Mutating a minibinder against a mayfly DM13 protein

The target was a DM13 domain-containing protein from Cloeon dipterum, possibly a single domain of it.

Target sequence: MGEWQIASGGSVPDNAFRAGSDGNPVYVIKAWHEGDLLPGKLASGSAYVPYGGAEIKKDDYEVLLGSNYSWVGHHPSAPLPGNVVPGGQTASGETLYIAHVSIDGVDVIGKFHPSNGKAYIPYFGKELHYENYEILVRN

Starting minibinder: QALPPTPAERELEAMIEILDAIYDALVEAERQEGDDDDEVRRARQRAIDITNDMYVIAYRRLDLLRRARQ

All structures and binding outcomes here were predicted from models of the interface, not measured.

The starting design was the initial reference, the one to mutate and compare against. Y55->L, in the binder's second helix, left predicted affinity about the same. The tyrosine had rested against the target's Y123, K126 and L128 and hydrogen-bonded to the backbone of F124, whereas leucine only grazed L128. The contacts did not explain why giving up so much cost so little, and the tyrosine stayed.

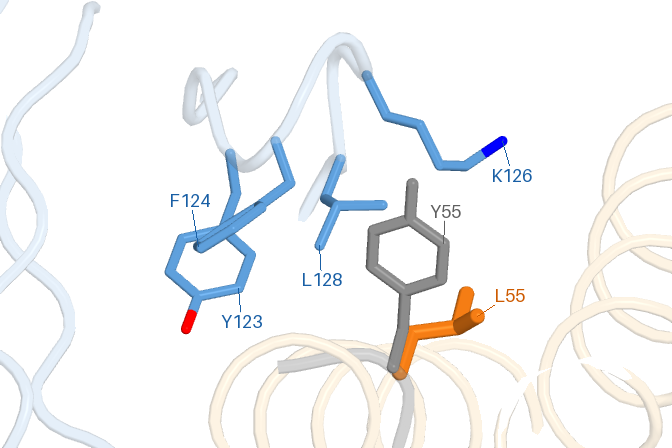
Y55->L beside the target's Y123, F124, K126 and L128, with the old side chain gray, the new one orange and target residues blue. Throughout, dashed lines are the polar contacts of just the one model drawn; the discussion ignores those that don't recur across predictions.

R60->Y, further along that helix, made no real difference to predicted binding. Tyrosine kept arginine's contact with the target's V106 and also reached its D22. Elsewhere, the target's H129 gained contacts with the binder's E30 and I48 but lost those with Y23, perhaps an even trade. The reference was unchanged.

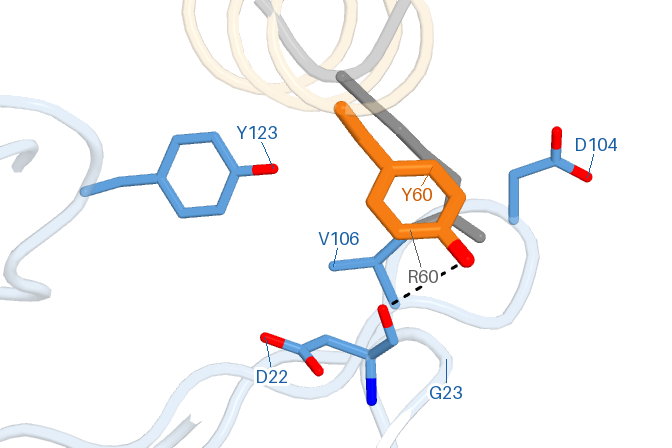
R60->Y near the target's D22, D104, V106 and Y123.

Combining N52->L with Y59->K gave a predicted loss. Asparagine had sat against the target's L128 and Y130 while hydrogen-bonding to the backbone of H129, and Y59 had met the target's aromatic Y123 and F124. The variant could not be placed reliably on the target, and neither mutation could be singled out as the cause.

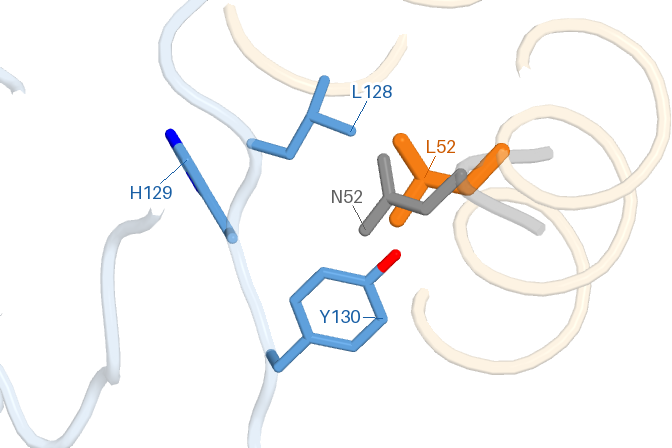
N52->L beside the target's L128, H129 and Y130.

With R60->H, predicted affinity increased. Histidine touched the target's V106 just as arginine had, and the binder's E30 and I48 picked up a hydrogen bond and a packing contact, respectively, with the target's H129. The tyrosine variant had gained these too, but this time Y23 stayed in touch with H129, which may account for the difference. This variant became the reference.

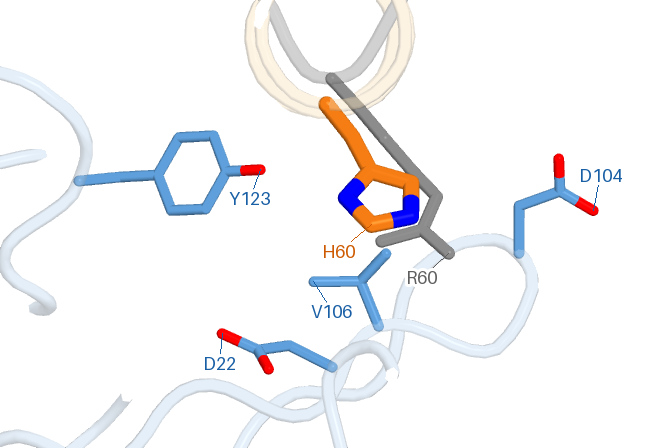
R60->H near the target's D22, D104, V106 and Y123.

Y23->V and Y55->S together decreased predicted affinity. Y23, in the first helix, had lain against the target's K126 and L128 and hydrogen-bonded to H129 and the backbone of E127, while Y55 covered the neighboring patch. Neither small replacement held a lasting contact. The binder's D24 also lost its salt bridge to K126, and E30 its bond to H129. Removing both rings probably left this target strand too exposed.

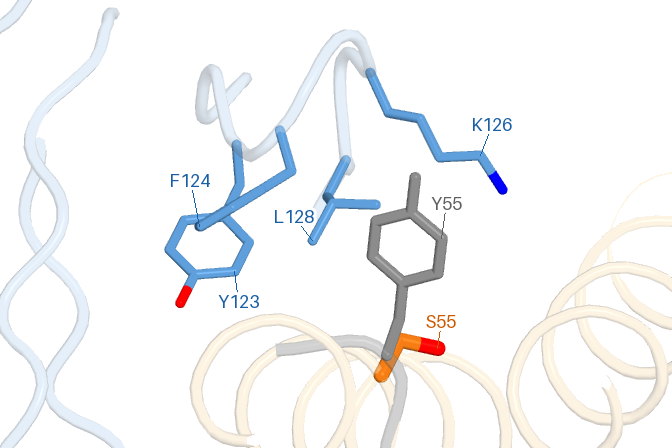
Y55->S beside the target's Y123, F124, K126 and L128.

Y23->M on its own caused a large predicted loss, leaving the binder's position uncertain. Methionine is hydrophobic, but it has neither a flat ring nor a hydroxyl. The target's stretch from K126 to H129 seemed to need tyrosine's combination of packing and hydrogen bonding.

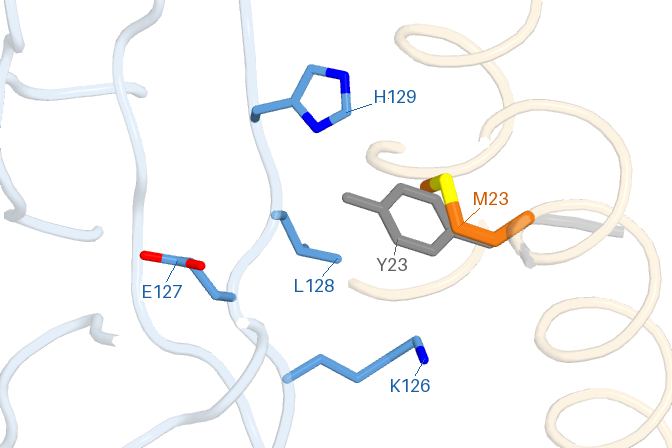
Y23->M, overlaid on the earlier design's pose, with the target's K126, E127, L128 and H129.

After D53->G, predicted affinity fell steeply, and no dependable binding arrangement emerged. The aspartate had leaned on the target's I103 from within the second helix. Glycine removed that side chain and also tends to destabilize helices, so the damage may have gone beyond one contact.

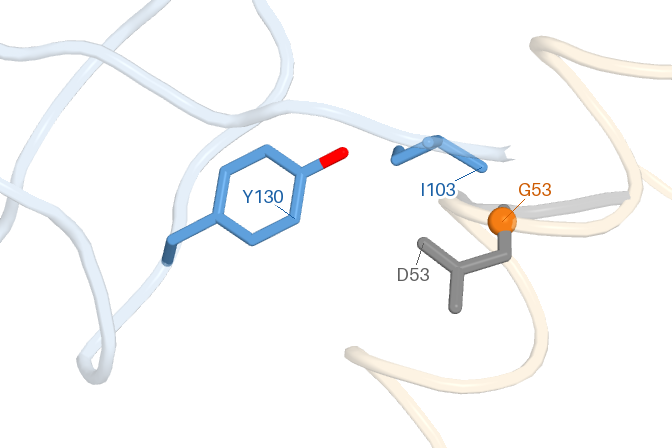
D53->G near the target's I103 and Y130.

The pair D20->E and I57->Y produced a predicted loss. In the first helix, the longer glutamate still touched the target's K126 but no longer made aspartate's salt bridge. In the second, isoleucine had contacted the target's I103 and D104, while tyrosine reached only D104. Either change could have been responsible.

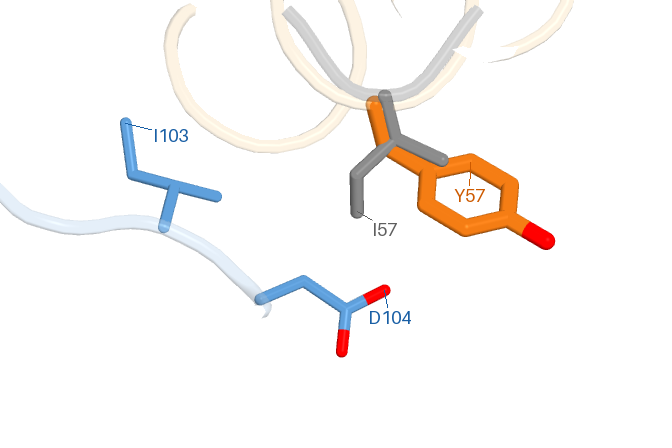
I57->Y beside the target's I103 and D104.

E30->K with V56->M led to a large predicted loss and no trustworthy model of the complex. E30 had formed a salt bridge with the target's K118 and a hydrogen bond with H129, although it also lay near the like-charged E131. V56 had nestled among the target's I103, V106 and Y123. Lysine could have repelled K118, and methionine could have crowded the hydrophobic patch, but the two effects were not separated.

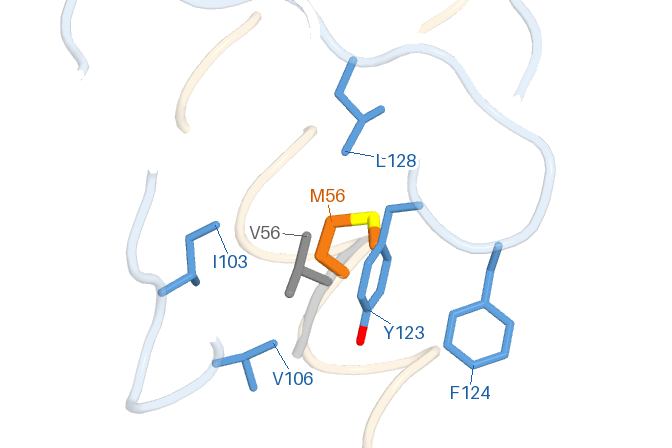
V56->M, overlaid on the earlier design's pose, with the target's I103, V106, Y123, F124 and L128.

Predicted affinity decreased with I48->V, in the second helix. Both side chains touched the target's H129, so the contacts offered no clear cause. Valine is one carbon smaller and less suited to helices, and either property might have mattered.

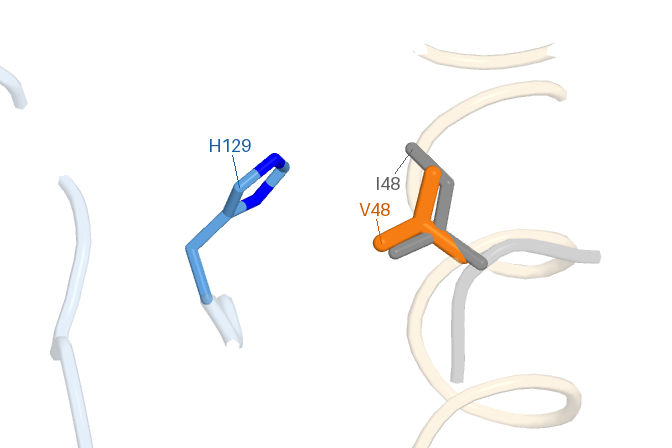
I48->V beside the target's H129.

N52->M resulted in a large predicted loss, with no reliable placement on the target. Methionine's side chain could not reproduce asparagine's hydrogen bond to the backbone of the target's H129, and it brought extra length to the site beside L128 and Y130. Together with the earlier leucine variant, this suggested little room for a bulky hydrophobic residue.

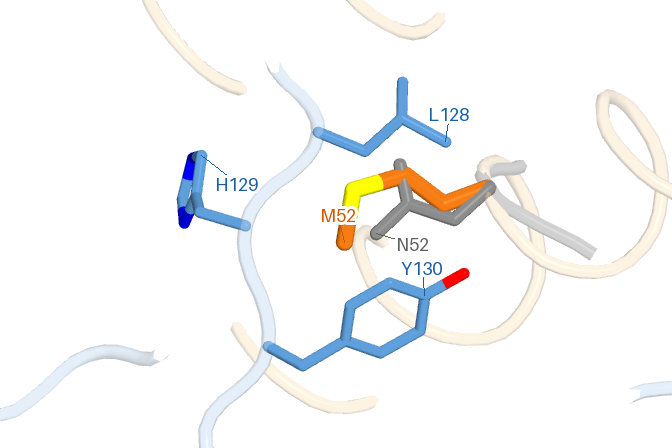
N52->M beside the target's L128, H129 and Y130.

D49->E delivered a large predicted gain. From the second helix, aspartate had only brushed the target's H129, Y130 and N132. Glutamate settled against Y130 and hydrogen-bonded to the backbone of E131 and N132, so one extra methylene apparently brought the carboxylate within reach of that loop. The gain came even though the binder's D24 lost its salt bridge to K126 and Y55 its contact with L128. This variant took over as the reference.

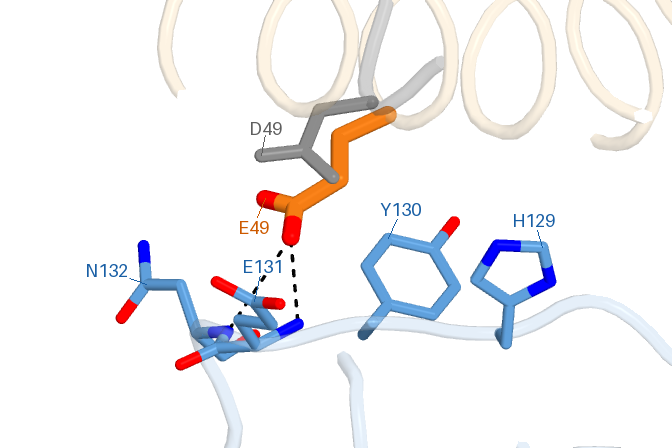
D49->E beside the target's H129, Y130, E131 and N132.

When E49->L was paired with Y55->W, predicted affinity dropped sharply, and the binding mode became uncertain. Leucine had no carboxylate to bond with the backbone of the target's E131 and N132. Tryptophan put a larger ring system where tyrosine had met the target's Y123, F124 and K126. Lost hydrogen bonds, crowding or both could have been at fault.

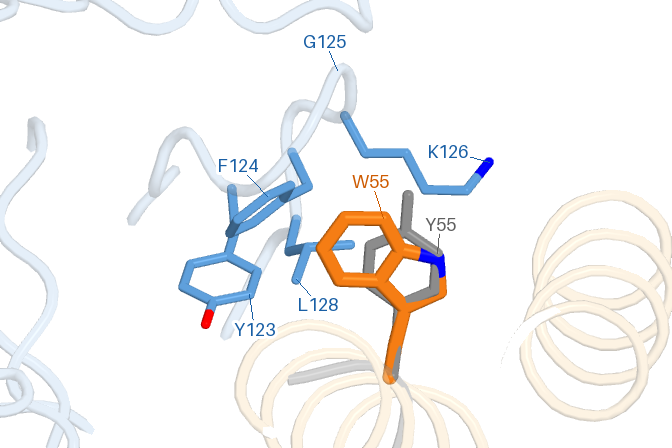
Y55->W, overlaid on the earlier design's pose, with the target's Y123, F124, K126 and L128.

D20->S together with N52->A yielded a predicted gain. Serine replaced the salt bridge to the target's K126 with a hydrogen bond, and the binder's D24 recovered its own bridge to that lysine. Alanine kept the contacts with the target's L128 and Y130 but gave up the bond to the H129 backbone, which the binder's Y23 now engaged in place of E127. The binder's Y55 touched L128 again, while E49 lost its bond to the N132 backbone. A small residue at 52 may have let the helices seat more closely, though neither mutation was tested alone. Both entered the new reference.

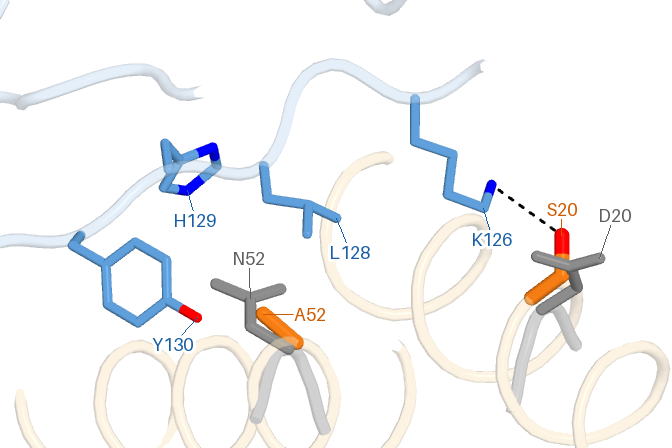
N52->A and D20->S with the target's K126, L128, H129 and Y130.

For Y59->R, the outcome was a predicted loss. Arginine still lay against the target's Y123 and F124, but the binder's Y55 slipped away from L128. A flexible, charged side chain probably suited these two aromatic residues less well than a ring did, which would also fit the earlier lysine variant.

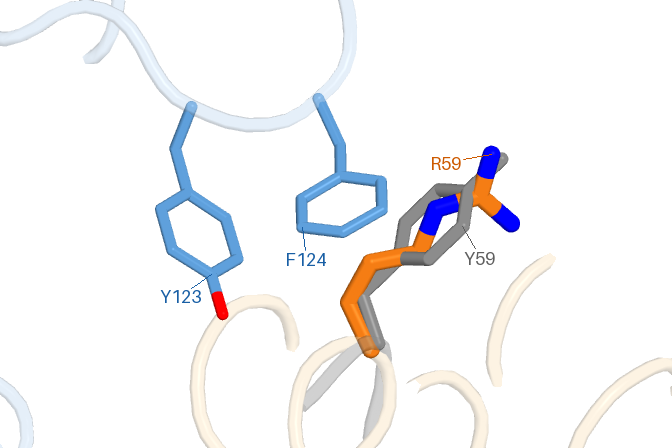
Y59->R beside the target's Y123 and F124.

Q45->G, in the second helix, left predicted affinity roughly level. Glutamine had hydrogen-bonded to the target's K118 and touched E131, while glycine made no persistent contact, and the binder's E30 again lay close to E131. The glutamine's contacts apparently contributed little, but the reference retained it.

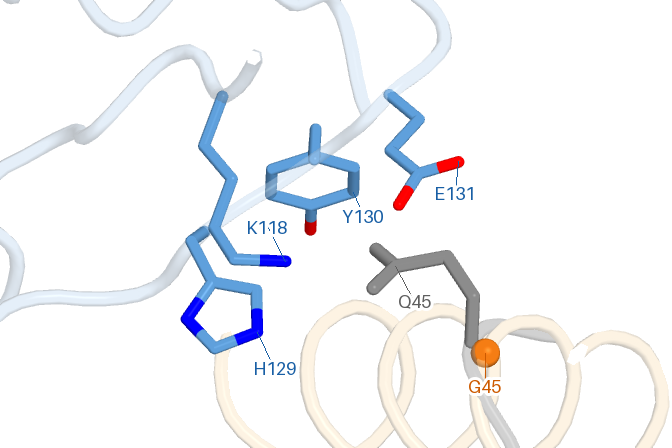
Q45->G near the target's K118, H129, Y130 and E131.

The best design overall carried D20->S, D49->E, N52->A and R60->H. It showed a large predicted gain over the start and a confidently modeled interface.

Final minibinder: QALPPTPAERELEAMIEILSAIYDALVEAERQEGDDDDEVRRARQRAIEITADMYVIAYHRLDLLRRARQ

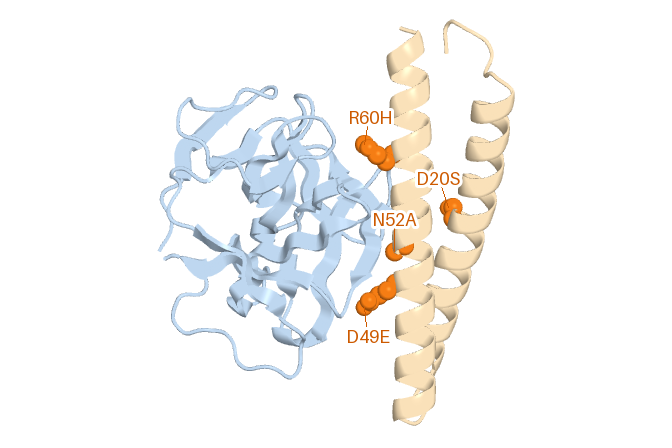
The final complex, with the target pale blue, the binder pale orange and the side chains that differ from the start as orange spheres.

The predictions favored a binder that covered the target from Y123 to N132 with both packing and backbone hydrogen bonds. The clearest preferences were tyrosine at binder position 23, against the target's L128 and H129, and glutamate at 49, long enough to reach E131 and N132. They also favored isoleucine at 48 against H129, an aromatic ring at 59 beside Y123 and F124, and histidine at 60 by V106. Alanine at 52 and serine at 20 were favored as a pair.

On weaker evidence from double mutations, the models supported keeping the binder's V56 and I57 against the target's I103, and E30 opposite K118. Position 55 tolerated leucine and position 45 glycine, without benefit. The things to avoid were bulky hydrophobic residues at 52, methionine at 23, glycine at 53, valine at 48 and a positive charge at 59.